Side-chain swaps in a minibinder against a Brevundimonas N-acetyltransferase

The target is an N-acetyltransferase from Brevundimonas: MWTDGQVTTRCGLTLAPFSPSDPPRIAARADFAAEQKAAGDPLMGPDRPGGLCWTLKAGPRRWDRPIACGGIEPLGHGRWSGWLYASDLSPRGWALVARAFRMMRTEVGARRVELAVRAPAVAADWGLSLKACGFAEALGLKREGVMRSWGPDGADYYLFAGVF

The starting binder is: MTRDEFTDLNDRLMIFFMENPEFEKIITDTYGFVMNGGPVDENDKEYKKFMKRVLKFYKKHKKELDENEKAYQ

Folding the sequences together gives this model.
């Protein structure tokens, strides 16, 4: 289906090939921005060979603003780890991100896909953490546990995973 | 229909039917609900409505879905 090609919706939203220059140009939602700040640049992109990734753009042209990026990376033996860095997308944007993850999962024949979701540290975090957990569940993942002190800043993360 | 069954059906349809206006609206409304804090829960009244809409769409398009999946393999 889609792997490297550009896909543009009726509203102009475009899935395009990932570029390393894309993540810094995204006006990220506060939870993603906090995660990036804690980790620095290396957590914003593919870390391992054999991964698939994409950028969601506001339009089809080369200069159109990136608004999300994400991908999956191999953990070995049919296991894959997902990553996502996004602005506060419209519902159509979230649906298109979800389709991209499903297409990548299908393309690589993943048996298991994992996603780490930053757990809330204070009450103010709770709303965005709930939304991120909801999105992981909408992708077909289930919460399997809490990874204590997993983040680069010592934050706890929820482990979400699905078997396909 | 369970949540897992819905997720599987939704995954299959999303691959081939995202350009179909009826399906696109169903999936956009579903992600709108989830991203506004709606629960991904087969027992939730509003989530059940999305599951019913997808099932109805599937029944209308089952033959086309099966043909696309066979050709994709």
């Amino acid at each position: 289906m889609w792997t490297d090609g550009q896909v543009t919706t009726r509203c102009g939203l475009t899935l395009a090939p990932f570029s390393p220059s894309d993540p810094p140009r995204i006006a990220a939602r506060a939870d993603f921005a906090a995660e990036q700040k804690a980790a620095g640049d290396p957590l914003m992109g593919p870390d391992r060979p054999g991964g698939l990734c994409w950028t969601l753009k506001a339009g089809p042209r080369r200069w159109d603003r990136p608004i999300a990026c994400g991908g999956i990376e191999p953990l070995g033996h049919g296991r894959w780890s997902g990553w996502l860095y996004a602005s506060d997308l419209s519902p159509r944007g979230w649906a298109l991100v979800a389709r991209a993850f499903r297409m990548m999962r299908t393309e690589v024949g993943a048996r298991r896909v994992e996603l780490a979701v930053r757990a809330p540290a204070v009450a103010a975090d709770w709303g965005l953490s709930l939304k991120a957990c909801g999105f992981a569940e909408a992708l077909g993942l289930k919460r399997e546990g809490v990874m204590r002190s997993w983040g680069p800043d010592g934050a706890d993360y929820y482990l979400f995973a699905g078997v396909f | 229909m369970t949540r897992d069954e819905f997720t599987d059906l939704n995954d299959r349809l999303m691959i081939f039917f995202m350009e179909n206006p009826e399906f696109e609206k169903i999936i956009t409304d579903t992600y709108g609900f989830v991203m506004n804090g709606g629960p991904v829960d087969e027992n939730d009244k509003e989530y059940k409505k999305f599951m019913k809409r997808v099932l109805k769409f599937y029944k209308k398009h089952k033959k086309e879905l099966d043909e696309n999946e066979k050709a994709y393999q």

The structures and binding effects described here, however plausible, are predictions rather than measurements.

If the starting binder, our first reference, acquires N10->K, which way does predicted binding move? Downward, most likely. N10, in the binder's first helix, has no stable contact with the target. The lysine forms a salt bridge with target E137, but the binder also sits differently, so the new charge pair may come at the expense of the overall fit. The swap is not kept.

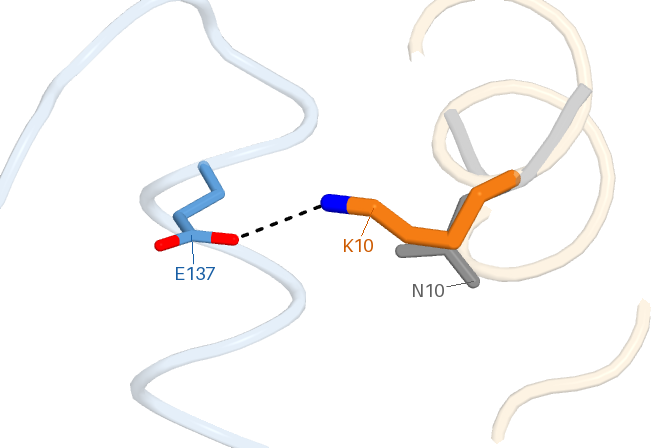
N10->K near target E137, with the old binder laid onto the new pose, the old side chain in gray, the new one in orange and the target's residue in blue. Throughout, dashed lines are the polar contacts of just the one model drawn; the description keeps to bonds found in a majority of the models.

Is M18->A likely to harm binding? Yes, the predicted harm is large. M18, in the loop after the first helix, lies against target R99, and with alanine there the binder cannot be placed reliably on the target. The long methionine probably supplies packing that a lone methyl group cannot, and it stays.

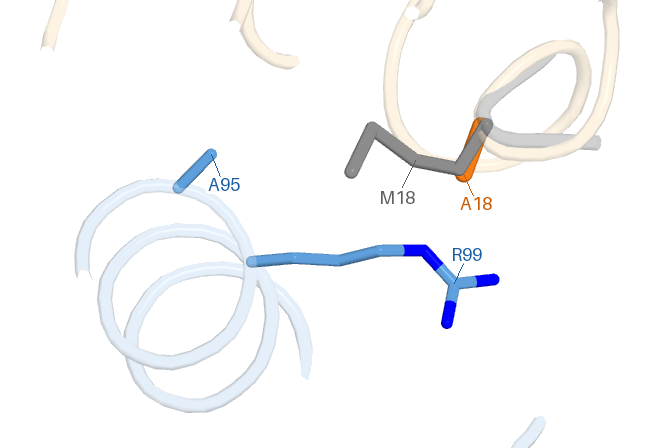
M18->A laid onto the earlier design's pose, with target A95 and R99.

Is the T30->F variant predicted to be worth synthesizing for tighter binding? Yes, it is expected to bind far better, and it becomes the reference. T30, in the second helix, makes no lasting contact, and the phenylalanine only grazes target A138. The contacts do not explain so large a gain, though a bigger nonpolar residue may suit this helix better than the beta-branched threonine.

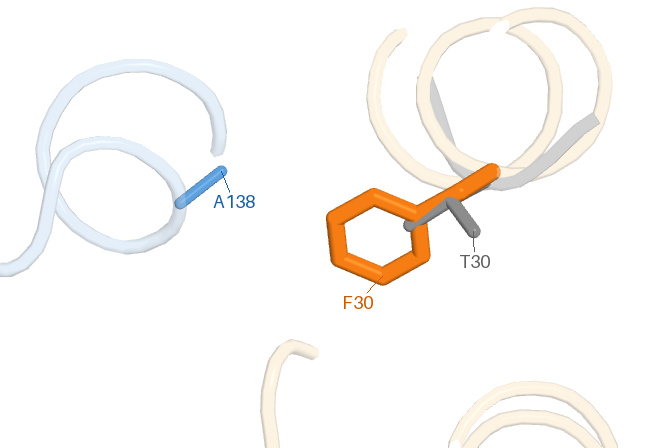
T30->F beside target A138.

Suppose this reference takes on E24->P: where does binding go? Sharply downward, by prediction. E24, in the second helix, rests against target R92 and forms a salt bridge with it, whereas proline hardly reaches it. Binder M14 also loses its backbone hydrogen bond to target R99, and binder V40 its contact with target A138. Proline has neither a polar side chain nor an amide hydrogen, so it may both give up the arginine and distort the helix. E24 stays.

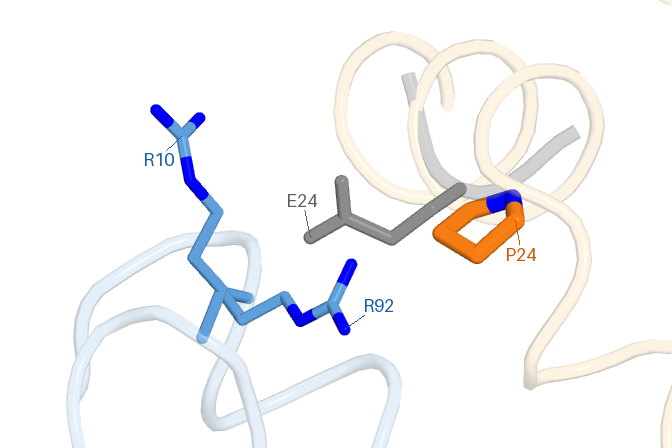
E24->P with target R10 and R92.

Would M35->L be expected to hurt binding? Yes, it is likely harmful. From the second helix, M35 spans target W94, K131 and F135. Leucine touches only W94, and binder V40 parts from target A138. The shorter, branched side chain seems unable to cover this largely aromatic patch, so methionine is retained.

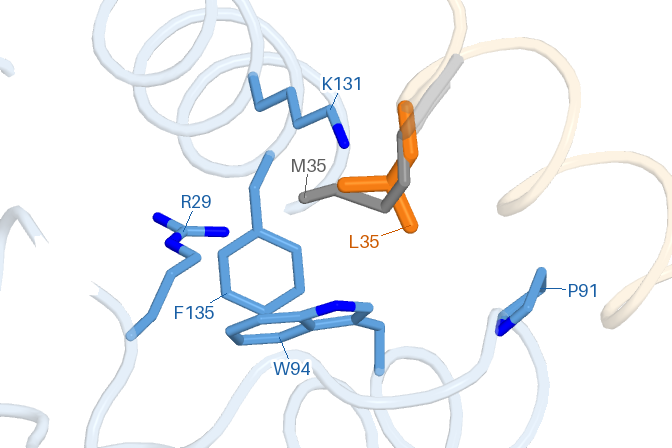
M35->L among target R29, P91, W94, K131 and F135.

Is T28->V expected to deliver the tighter binding that would make it worth synthesizing? Probably not, as predicted binding is about the same. Either side chain packs from the second helix against target P91 and R92. The two are nearly the same shape, which suggests that threonine's hydroxyl adds little here. The reference keeps T28.

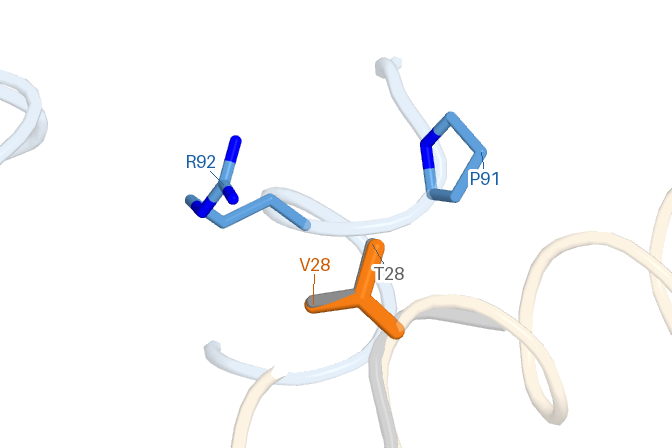
T28->V next to target P91 and R92.

Which way would modelled binding shift with R3->K? Probably nowhere. R3, early in the first helix, leans on target E137 and hydrogen-bonds to the backbone of target L141. Lysine makes a salt bridge with E137 instead, while binder V40 moves from target A138 to G134. The trade appears even, and R3 stays.

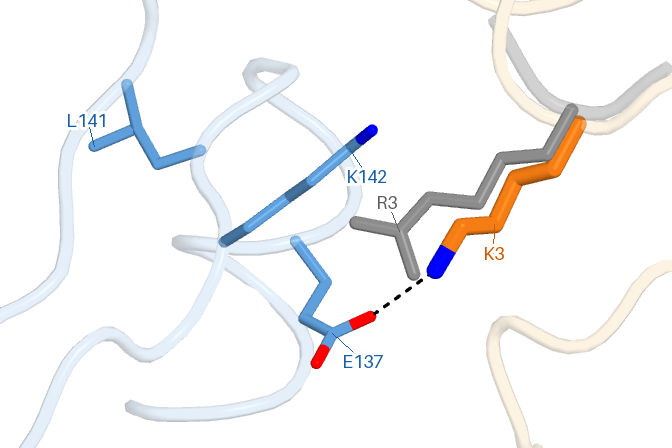
R3->K with target E137, L141 and K142.

Is F30->M predicted to weaken binding? No, it is likely neutral. The phenylalanine only brushes target A138, and methionine has no consistent target contact. That they perform alike suggests their advantage over threonine arises within the binder. F30 is carried forward.

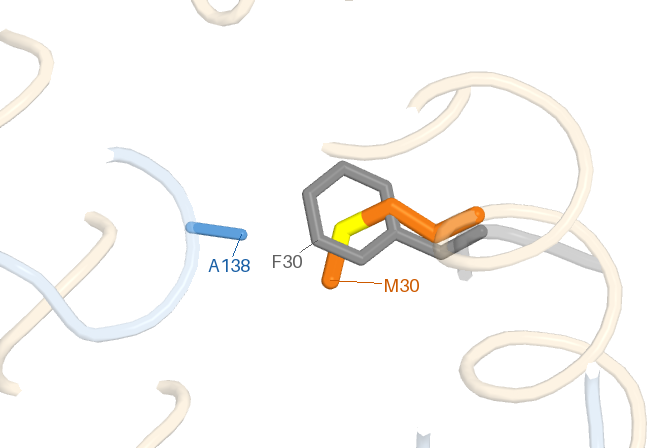
F30->M beside target A138.

Does G32->M merit synthesis as a predicted route to tighter binding? No, it is expected to bind far worse. G32, in the second helix, just touches target P91, and with methionine no dependable bound arrangement emerges. The helix may pass too close to the target here to admit a long side chain. Glycine stays.

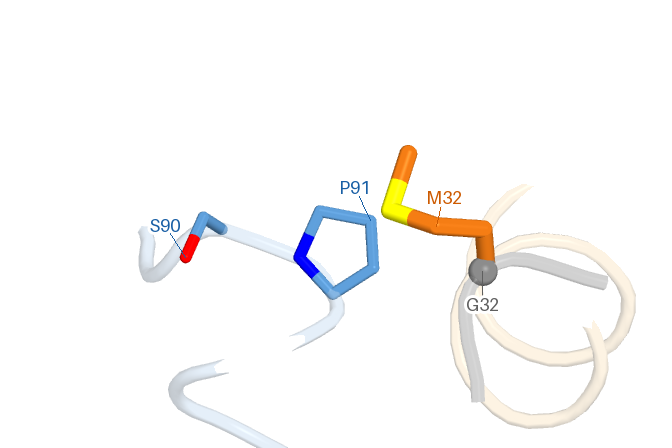
G32->M laid onto the earlier design's pose, with target S90 and P91.

If the present reference acquires N10->K, which way does predicted binding move? Upward, most likely, and this variant becomes the reference. N10 has no regular partner, whereas the lysine hydrogen-bonds to the backbone of target A138. Binder D8 gains a salt bridge with target R102, binder I27 meets target A95, and binder M18 shifts from target R99 to L96. In exchange, binder D11 loses its salt bridge with target R105, and binder M14 its packing against R102. The same swap fares worse alongside T30, so its value apparently depends on position 30, perhaps through how the binder is seated.

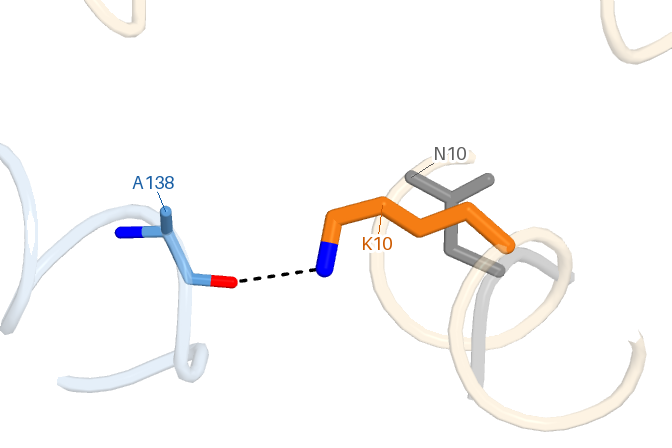
N10->K beside target A138.

Is D11->E apt to damage binding? No, it is predicted to be neutral. D11, in the first helix, packs against target R102 and pairs with its charge. The longer glutamate does both and also bridges to target R105. Elsewhere, binder R3 and M14 gain packing while binder M18, I27 and Y31 lose some, which may offset the added salt bridge. D11 stays.

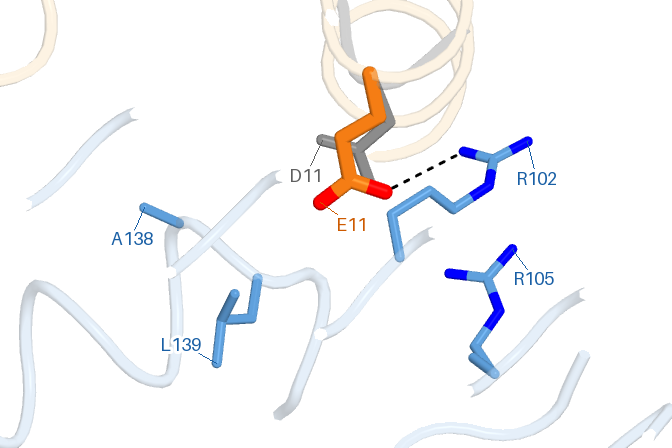
D11->E with target R102, R105, A138 and L139.

Is E19->T predicted to be worth making for higher affinity? No, it is expected to bind worse. E19, in the loop after the first helix, holds target R10 through hydrogen bonds involving each residue's backbone, while threonine scarcely touches it. Binder D8 and D11 also lose their salt bridges to target R102, although D11 gains one to target R105. The short, branched residue may reshape the loop and shift the adjoining helix. E19 is retained.

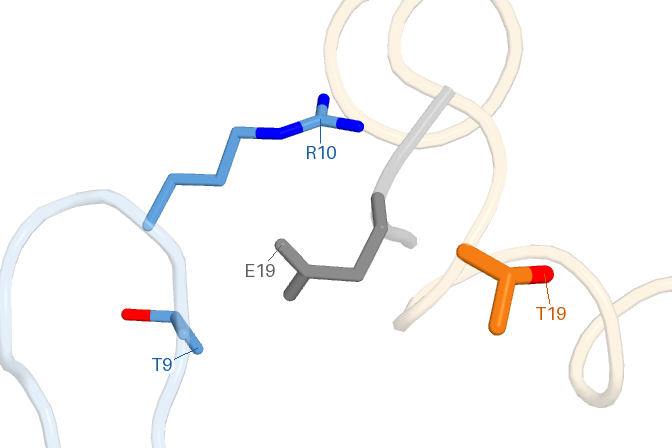
E19->T near target T9 and R10.

Were the reference to take Y72->E, where would computed binding go? It would probably stay flat. Y72, in the third helix, lies against target M1 and hydrogen-bonds to its backbone. Glutamate keeps only the packing, so that bond appears dispensable. The reference is unchanged.

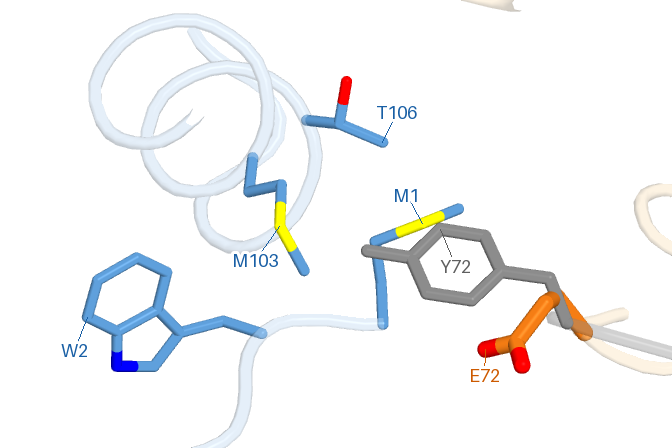
Y72->E with target M1, W2, M103 and T106.

Is E24->S expected to be harmful? No, it is likely neutral. The glutamate's salt bridges with target R10 and R92 give way to a serine hydrogen bond to R92. Binder M18 and E19 also engage that arginine, through a backbone hydrogen bond and a salt bridge respectively, while binder Y72 leaves target M1. The new bonds may compensate, which suggests that proline's cost here involves more than lost charge. E24 stays.

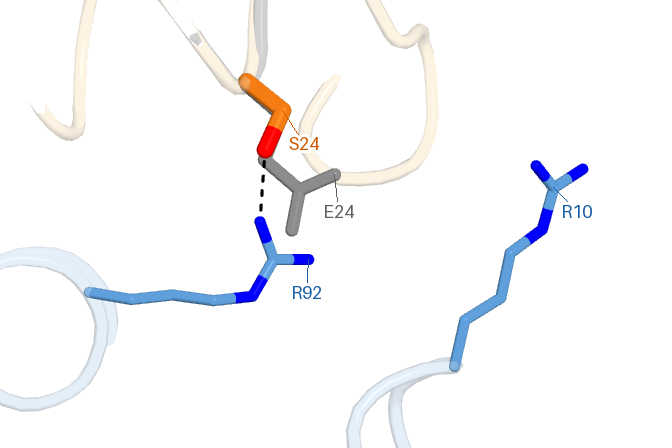
E24->S with target R10 and R92.

Is Y72->N expected to repay synthesis with tighter binding? Probably not, since modelled binding looks unchanged. Asparagine gives up the tyrosine's hydrogen bond and nearly all its contact with target M1, another sign that this position contributes little. Y72 remains.

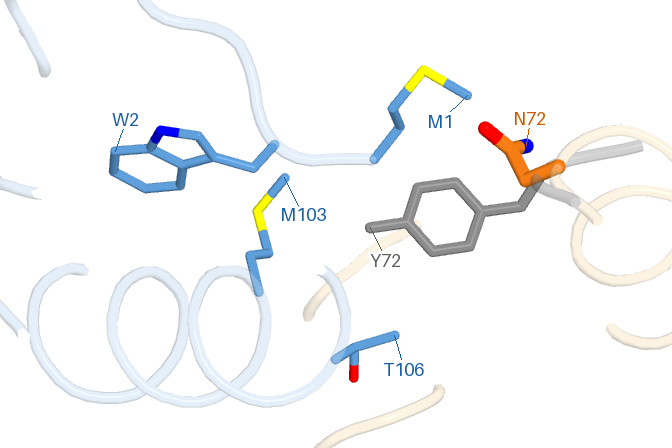
Y72->N with target M1, W2, M103 and T106.

In which direction would V34->M push binding? Steeply downward, by prediction. V34, in the second helix, fits against target G134 and A138. Methionine lies against target E137 and A138 instead. Despite some new contacts elsewhere, binder D8 and D11 lose their salt bridges to target R102, and binder I15 leaves target M103. The small glycine and alanine probably allow a close approach that a longer side chain disturbs. Valine stays.

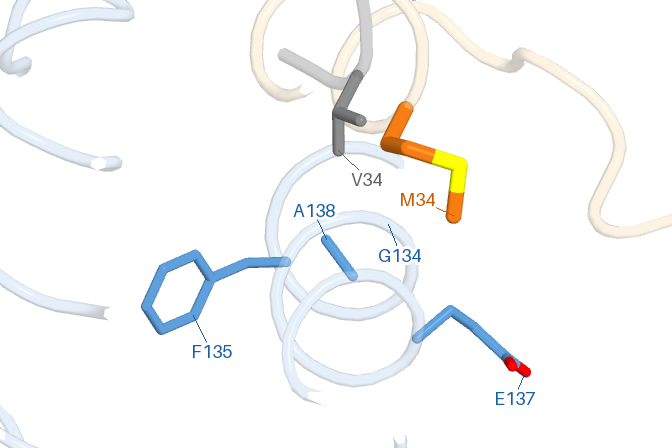
V34->M among target G134, F135, E137 and A138.

The best design overall carries T30->F + N10->K and is predicted to bind far better than the start, with a confidently modelled interface: MTRDEFTDLKDRLMIFFMENPEFEKIITDFYGFVMNGGPVDENDKEYKKFMKRVLKFYKKHKKELDENEKAYQ

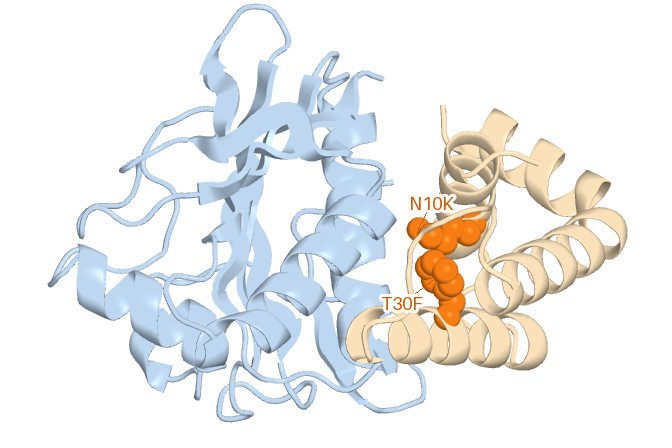
The whole final complex, with the target in pale blue, the binder in pale orange and the side chains that differ from the start as orange spheres.

What does this target want from a binder? The predictions favor a closely fitting second helix against the target surface formed by P91, W94, G134, F135 and A138. On the binder, that means glycine at 32, a compact valine at 34 and a long, flexible methionine at 35. Binder Y31 packs broadly across the same surface, though no variant tests it. Position 30 favors a large nonpolar residue despite having little contact, and with F30 present, lysine is preferred at 10.

Around this core, the predictions favor keeping binder M18 and E19 in the loop. Binder acids at 8, 11 and 24 face the target's arginines, with glutamate tolerated at 11 and serine at 24. Binder positions 3 and 28 accept similar side chains, and 72 accepts quite different ones. The swaps to avoid, as modelled, are above all alanine at 18, proline at 24 and methionine at 32 or 34, followed by threonine at 19 and leucine at 35.